# Tuning a minibinder against ribosomal protein uL11m

The target is large ribosomal subunit protein uL11m from Spirotrichea: MNTGPAYKACVRLYVNAGVAKPSPKIGQALGPLGINMMQFCKEFNDRTGQYNPEVPMRVILSAYVDRSFKFIIKPPPTSWFVKKAAGLQKASDKPGQNIPGRVGIKYIYEIAKVKQEVDPDLRQHDIEGICRMIMGSVRSMGLQVVEDTLPPEPLKIEV

The starting binder has 64 residues: MEEGEESEEEREEREEREERRARMASFLIIINFFPFSPSELEELEEAFEEKGDLIDFMRKKLSQ

Modelled complex:
């Protein structure tokens, strides 16, 4: 496996906001790189203290030869947003076998508004562009995007 | 059941329920994303009921 010469290594992991601790998961990722796990956890927690602890943040860490590191923190994947938005859809009929389910364009617009605010990389995109990105992700999850009158269906719930 | 005919009043009520459900998506995401104090939750719930802009509440949390 090749890591690019500009970095000594790049590591990707999910860490829950504000509650990072030295753990086997973090140790397996950072230990071989000689990175101080306590320093990483402290810096990560300092930068993610404004979020709920159950929010899984995406970390992309770049390690360097001198054992220094830099990392960026990205919001959860689109599937997390869709699942949280779907939390209100199970009020009436059980879907039975709703795979793939349906997601209305109005829901996608609401998700896009939230994502635009939490993701600095999306600030340069207009709301319609973000909606198109989310539609692609939703279709990749096996869901249909429908126009404005989506009945309340679970995105992926079996009963 | 009988569902071939819907009065204009019934259609408007259905569309309002559907719109409210879509708006609730933002509300649910926001409360799962950020910790809010009880007083902040009360303001957020009031803004949701008044069809206000919930994103302003997110901006406050992100700027802290």
């Amino acid at each position: 496996m090749n890591t690019g010469p500009a970095y000594k290594a790049c590591v990707r992991l999910y860490v829950n906001a504000g509650v990072a601790k030295p753990s086997p998961k973090i140790g397996q990722a950072l230990g071989p790189l000689g990175i101080n796990m306590m320093q990483f956890c402290k810096e990560f927690n300092d930068r993610t203290g404004q979020y709920n602890p159950e929010v899984p943040m995406r970390v992309i860490l770049s390690a360097y030869v001198d054992r220094s590191f830099k990392f960026i923190i990205k919001p959860p994947p689109t599937s997390w947003f869709v699942k949280k938005a779907a939390g209100l859809q199970k009020a009436s009929d059980k879907p039975g076998q709703n795979i793939p389910g349906r997601v209305g364009i109005k829901y996608i617009y609401e998700i896009a508004k939230v994502k635009q605010e939490v993701d600095p990389d999306l600030r340069q995109h207009d709301i319609e562009g973000i909606c198109r990105m989310i539609m692609g992700s939703v279709r990749s999850m096996g869901l249909q995007v429908v126009e404005d009158t989506l009945p309340p269906e679970p995105l992926k719930i079996e009963v | 059941m009988e569902e071939g005919e819907e009065s204009e009043e019934e259609r408007e009520e259905r569309e309002e329920r559907e719109e409210r459900r879509a708006r609730m998506a933002s509300f649910l995401i926001i409360i799962n994303f950020f910790p809010f104090s009880p007083s902040e939750l009360e303001e957020l719930e009031e803004a949701f009921e008044e069809k206000g802009d919930l994103i302003d509440f997110m901006r406050k949390k992100l700027s802290q």

The site on the target combines a hydrophobic helical surface (Trp80, Phe81, Ala85, Tyr107, Val114, Val118), nearby charges (Lys84, Lys106, Glu110, Glu117) and a loop bearing Tyr51 and Asn52. The binder meets it with its first helix, the following loop and its third helix.

All structures here are computed, and each outcome reflects how a modelled interface is rated, with nothing measured. Each round alters the baseline, the best design so far.

## Round 1

A25E and I29K are predicted to weaken binding sharply. In the baseline, binder Ala25 rests against target Ala85 and Tyr107, while Ile29 sits among target Phe81, Ala85, Ile111 and Val114. The variant cannot be placed reliably, plausibly because charges are costly to bury in this oily patch.

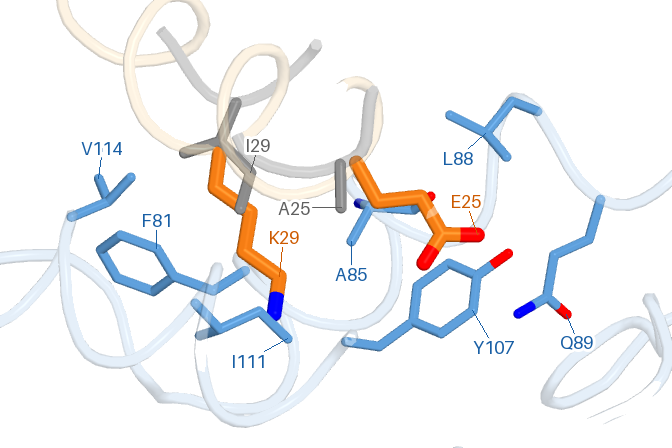
A25E and I29K near target Phe81, Ala85 and Tyr107, overlaid on the baseline pose, with old side chains gray, new ones orange and target residues blue. Dashes in these pictures mark polar contacts in a single prediction; some don't hold up in repeat predictions, and the text doesn't count them.

## Round 2

With L28I, I55L, R59F and L62V, the design ranks far lower, and its position is uncertain. Binder Ile55, Arg59 and Leu62 normally surround target Glu117. Phenylalanine cannot reproduce the salt bridge from Arg59, a likely cost, though the reshaped aliphatic side chains may also contribute.

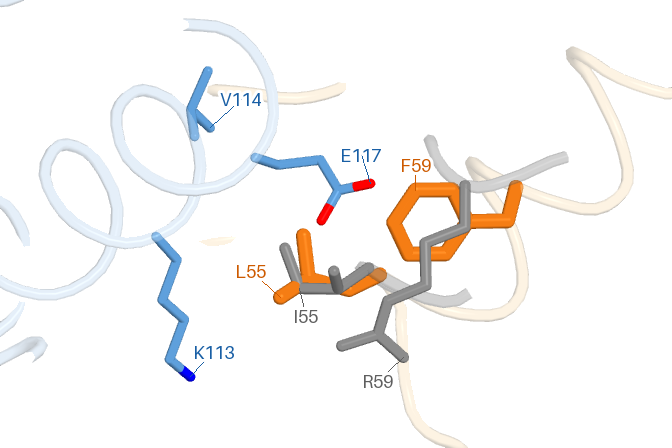
I55L and R59F beside target Lys113, Val114 and Glu117.

## Round 3

L28F, F34W, P35K and L62I give a much poorer predicted binder with no dependable binding mode. The binder's Phe34 and Pro35 lie along the target's Tyr51–Asn52 loop. Enlarging one and removing the other's rigid ring could disturb that fit.

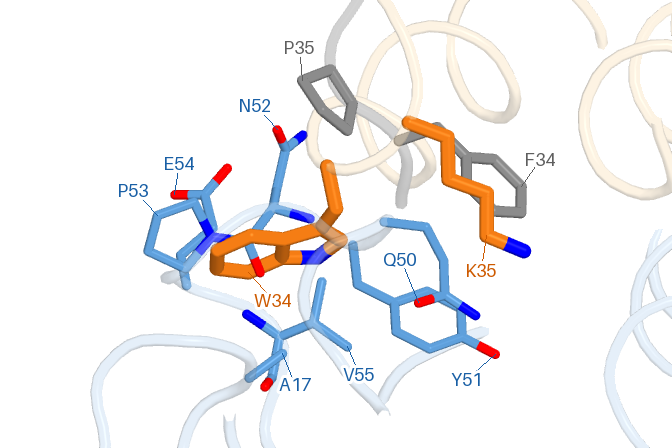
F34W and P35K near target Tyr51 and Asn52, overlaid on the baseline pose.

## Round 4

After M24L and L62N, predicted affinity is far lower and the complex is poorly defined. Binder Met24 has no consistent partner, whereas Leu62 touches target Tyr51, Glu117 and Val118. Polar asparagine may cover that surface poorly.

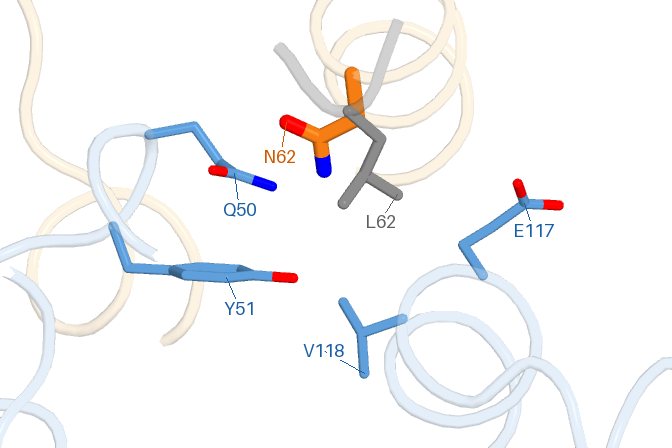
L62N near target Tyr51, Glu117 and Val118, overlaid on the baseline pose.

## Round 5

The combination A22K, S26D, F33E and F34L ranks far lower, with no trustworthy placement. Binder Phe33 normally fills a pocket lined by target Tyr51, Val55, Pro76, Trp80, Phe81 and Val118, an unlikely home for glutamate. In the baseline geometry, the binder's Lys22 would also face target Lys106, and its Asp26 target Glu110, inviting repulsion.

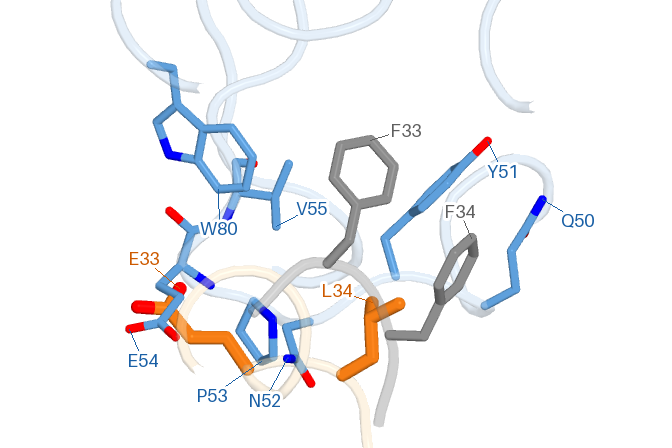
F33E and F34L near target Tyr51, Val55 and Trp80, overlaid on the baseline pose.

## Round 6

M24L and L28S are predicted to weaken binding greatly, leaving the arrangement unresolved. Binder Leu28 only grazes target Lys84, Ala85 and Gly87, so the contacts offer little explanation. M24L also appears in round 4, but never alone.

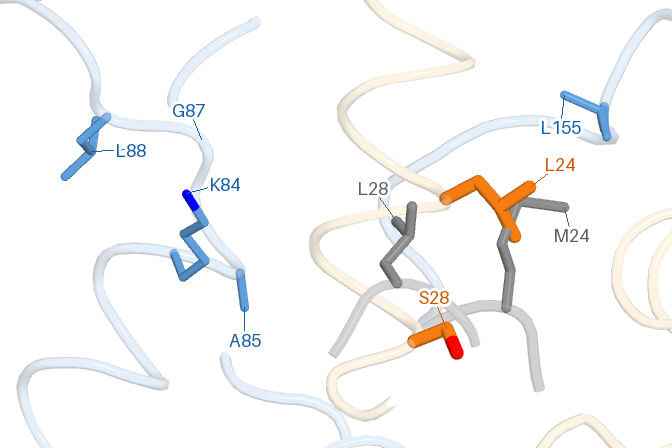
M24L and L28S near target Lys84, Ala85 and Leu88.

## Round 7

N32D and F33Y are predicted to strengthen binding greatly, and this variant becomes the baseline. Binder Asp32 keeps the backbone hydrogen bond to target Asn52 and adds a salt bridge to target Lys84, although it loses contact with Trp80 and lies near the like-charged Glu54. Binder Tyr33 keeps the pocket contacts of phenylalanine and its backbone bond to Asn52.

Elsewhere, binder Arg14 gains a salt bridge to target Asp148, while binder Ile29 leaves target Ala85 and Ile111. The new charge pairs are an appealing explanation, but neither substitution can take the credit alone.

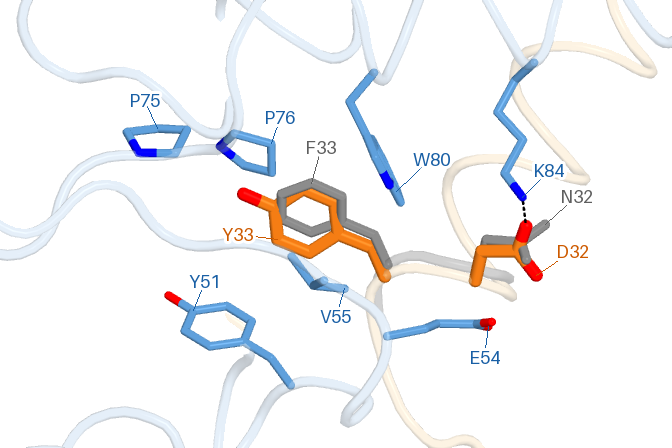
N32D and F33Y among target Tyr51, Glu54, Trp80 and Lys84.

## Round 8

D32M, Y33N, F34W and R59K make a much poorer predicted binder, without a reliable docking position. Binder Met32 cannot form the salt bridge to target Lys84, and Asn33 is small and polar for the aromatic pocket. Either loss could be substantial.

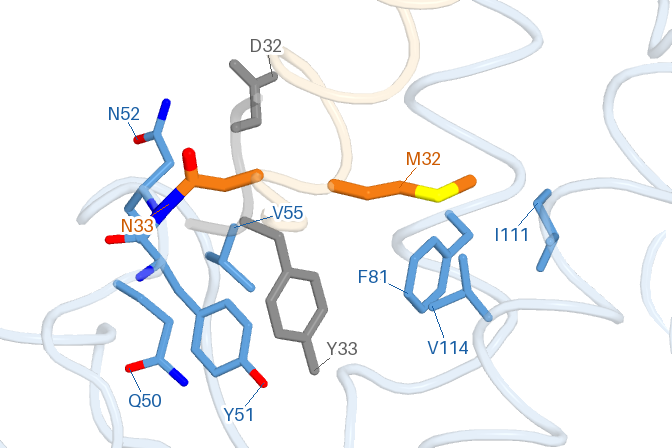
D32M and Y33N near target Tyr51, Asn52 and Phe81.

## Round 9

Predicted affinity is far lower with R23K, I31S, D32M and M58N, and the pose is uncertain. The charge facing target Lys84 is again removed. Binder Met58 also gives way to a shorter, polar residue that probably suits target Val114 and Val118 less well.

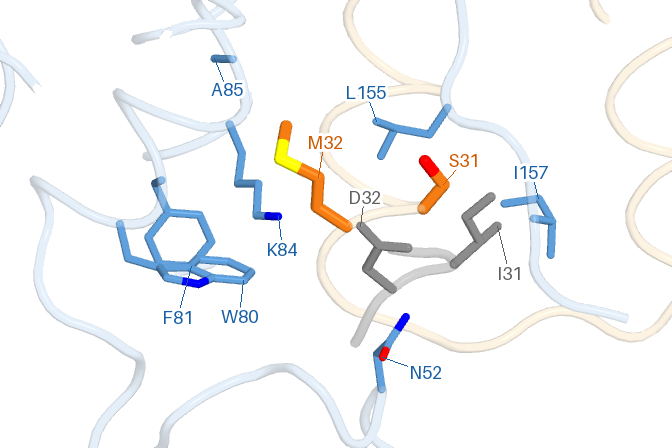
I31S and D32M near target Asn52, Trp80 and Lys84.

## Round 10

R21A, L28K, M58S and L62E rank far lower, yielding no credible complex. Binder Arg21 and Leu28 make only glancing contacts. Likelier causes are the loss of nonpolar bulk at binder Met58 and Leu62, which cover target Val118, and the arrival of an acid beside target Glu117.

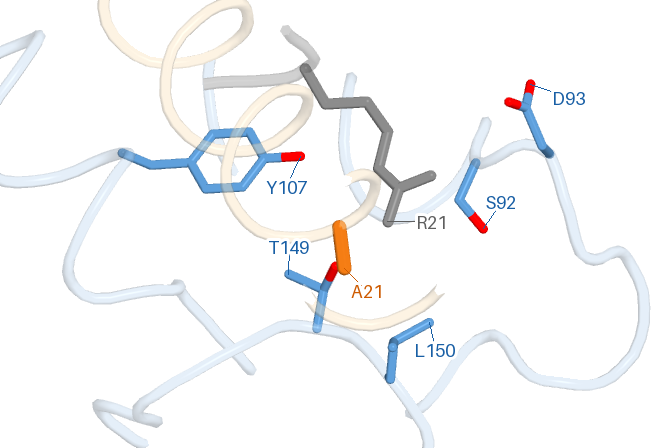
R21A near target Ser92, Tyr107 and Leu150, overlaid on the baseline pose.

## Round 11

With M1S, E18H, L28R and Y33W, the design is a poorer predicted binder. Binder Trp33 keeps the pocket contacts and also reaches target Pro75. Binder His18 touches target Lys106 and Leu150 but lacks the hydrogen bonds Glu18 makes to target Thr149, which may matter more. Binder positions 1 and 28 remain peripheral.

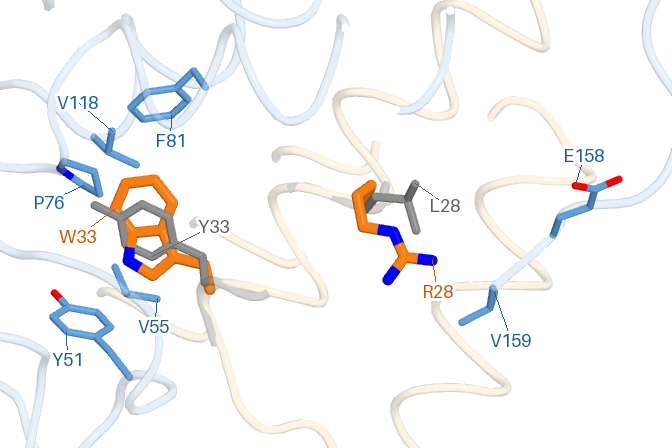
Y33W and L28R with target Tyr51, Val55, Pro76 and Phe81.

## Round 12

Together, E3P, R21M, S26A and F34L rank higher and are carried forward as the baseline. Binder Met21 settles against target Leu88, which arginine only brushes, suggesting a better hydrophobic match. Binder Ala26 gives up the serine's hydrogen bond to target Glu110, while Leu34 preserves the contacts with target Tyr51 and Asn52. Binder Pro3 has no lasting partner. The gain cannot be assigned to any one substitution.

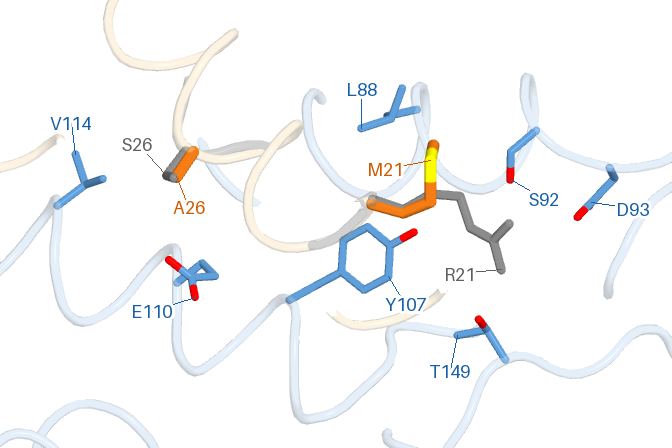
R21M and S26A near target Leu88, Tyr107 and Glu110.

## Round 13

M21V and L34K are predicted to weaken binding severely, and no clear pose emerges. At binder position 21, valine is shorter, less favorable in a helix and may not reach target Leu88. At position 34, lysine puts a charge where leucine lies against target Tyr51.

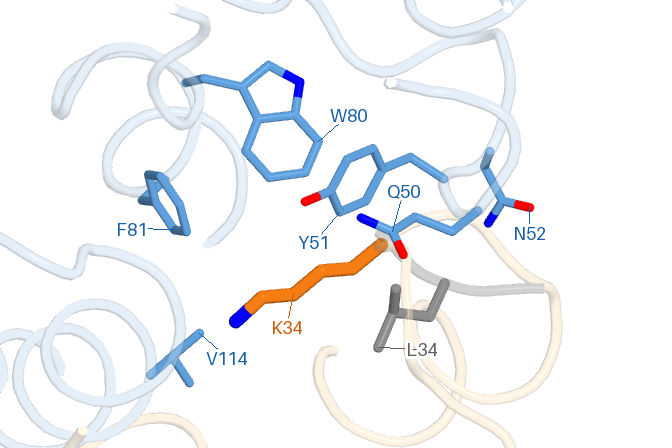
L34K near target Gln50, Tyr51 and Asn52, overlaid on the baseline pose.

## Round 14

R14Q, E18Q, R23Q and L34Q bring a far lower predicted affinity and an unsettled placement. In the baseline, binder Arg14 touches target Leu150, and Glu18 hydrogen-bonds to the backbone of target Thr149. The glutamines remove charges from the helix and make binder position 34 polar beside target Tyr51; either effect could be responsible.

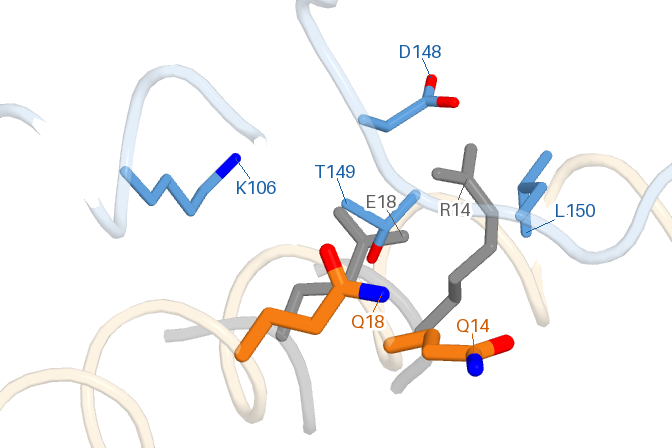
R14Q and E18Q near target Asp148, Thr149 and Leu150, overlaid on the baseline pose.

## Round 15

The set R14A, E18Y, M24W and I55E ranks lower. Binder Tyr18 trades the bond to target Thr149 for backbone bonds to Ile105, Lys106 and Glu147. However, binder Ala14 loses target Leu150, Trp24 loses target Leu88, and Glu55 loses target Val114 while sitting beside acidic Glu117. These losses seem to outweigh the new bonds.

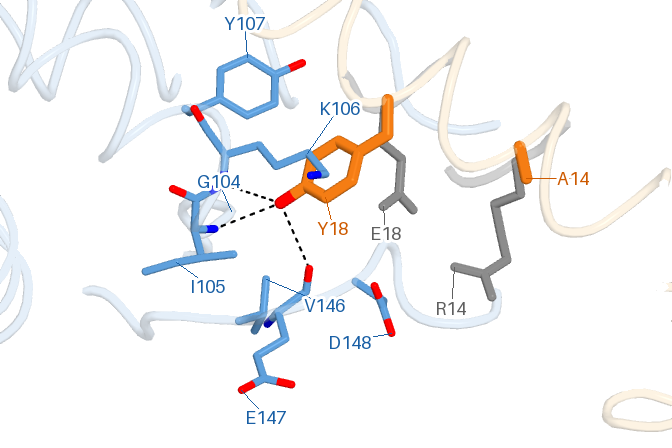
R14A and E18Y near target Lys106, Tyr107 and Asp148.

## Round 16

E18Y, R23K, I29Y and L34V produce a far poorer predicted binder whose position is unclear. Binder Tyr18 is compatible with a defined complex in round 15, so suspicion falls more on its companions. Binder Tyr29 may crowd target Phe81 and Lys84, and Val34 may fit target Tyr51 less well than leucine.

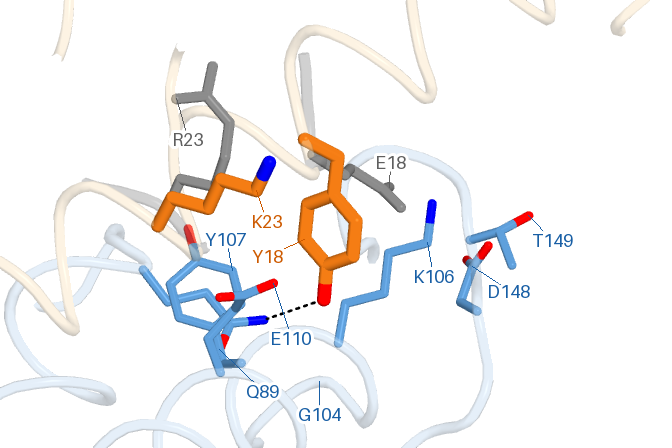
E18Y and R23K near target Lys106, Glu110 and Asp148.

## Round 17

R14E and A22V lower the predicted affinity. Binder Glu14 retains target Leu150 and gains a salt bridge to target Lys94, and Val22 still touches target Lys106 and Tyr107. Yet binder Ala25 loses target Ala85, and Ile30 loses target Val114. The bulkier valine may nudge the helix out of its close fit.

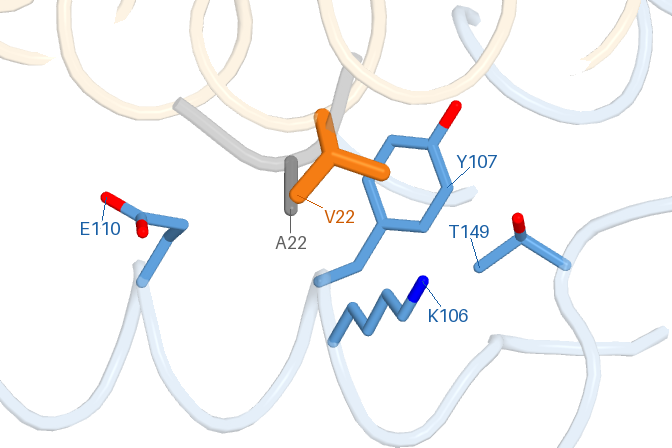
A22V beside target Lys106, Tyr107 and Glu110.

## Round 18

E19R and L62M leave predicted affinity essentially unchanged, so the baseline stays. Binder Arg19 touches target Lys106 as glutamate does, and Met62 leans more firmly on target Val118 than leucine. Both may be tolerated, or their effects may cancel.

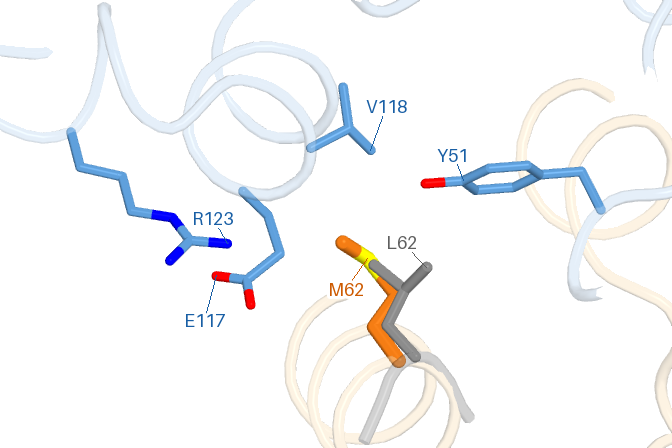
L62M near target Tyr51, Glu117 and Val118.

## Round 19

L34F and M58F are predicted to weaken binding. Binder Phe34 adds contact with target Gln50, and Phe58 keeps methionine's partners, target Val114, Glu117 and Val118. Binder Arg59 no longer lies closely against Glu117, perhaps displaced by the rigid ring next door, though the reversion at position 34 could also contribute.

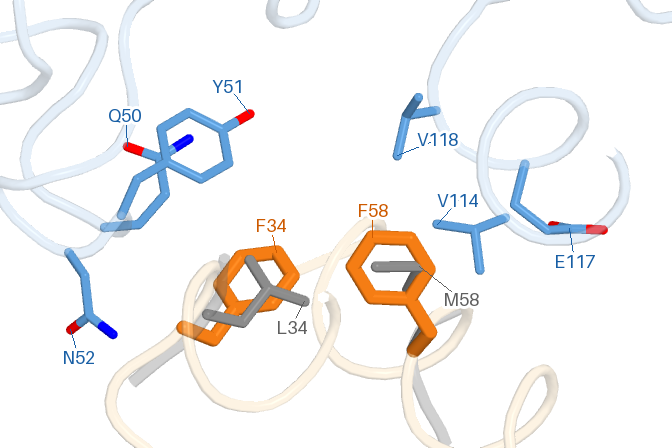
L34F and M58F with target Tyr51, Val114, Glu117 and Val118.

## The resulting design

The best design comes from round 12 and carries E3P, R21M, S26A, N32D, F33Y and F34L: MEPGEESEEEREEREEREERMARMAAFLIIIDYLPFSPSELEELEEAFEEKGDLIDFMRKKLSQ

It ranks far higher than the starting binder, and its interface is predicted with confidence.

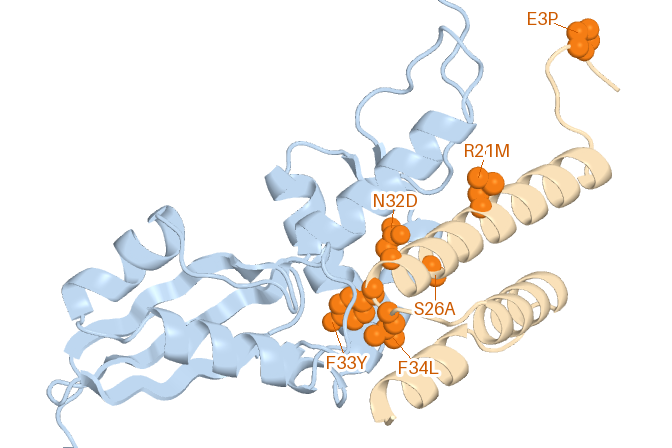
The final complex, with the target pale blue, the binder pale orange and side chains that differ from the start as orange spheres.

## What this target wants

Because substitutions come in groups, these preferences are inferences. The predictions favor an aromatic residue at binder position 33, tyrosine in the best design, in the pocket around target Tyr51, Pro76 and Trp80. Beside it, they favor aspartate at 32 facing target Lys84, with the binder backbone from 31 to 34 hydrogen-bonding to target Asn52.

Along the binder's first helix, the favored pattern is small alanines at 22 and 25 against target Tyr107, methionine at 21 on target Leu88, isoleucine at 29 on target Phe81, and glutamate at 18 bonding to target Thr149. In the binder's loop, leucine at 34 and proline at 35 cover target Tyr51. On its third helix, nonpolar side chains at 55, 58 and 62 suit the surface around target Val114 and Val118, with arginine at 59 pairing with target Glu117.

The predictions disfavor designs that put charged or polar side chains on these hydrophobic patches, remove the partners of target Lys84 or Glu117, or add bulk at binder positions 22, 29 or 58. An extra contact is not enough if the fit loosens elsewhere.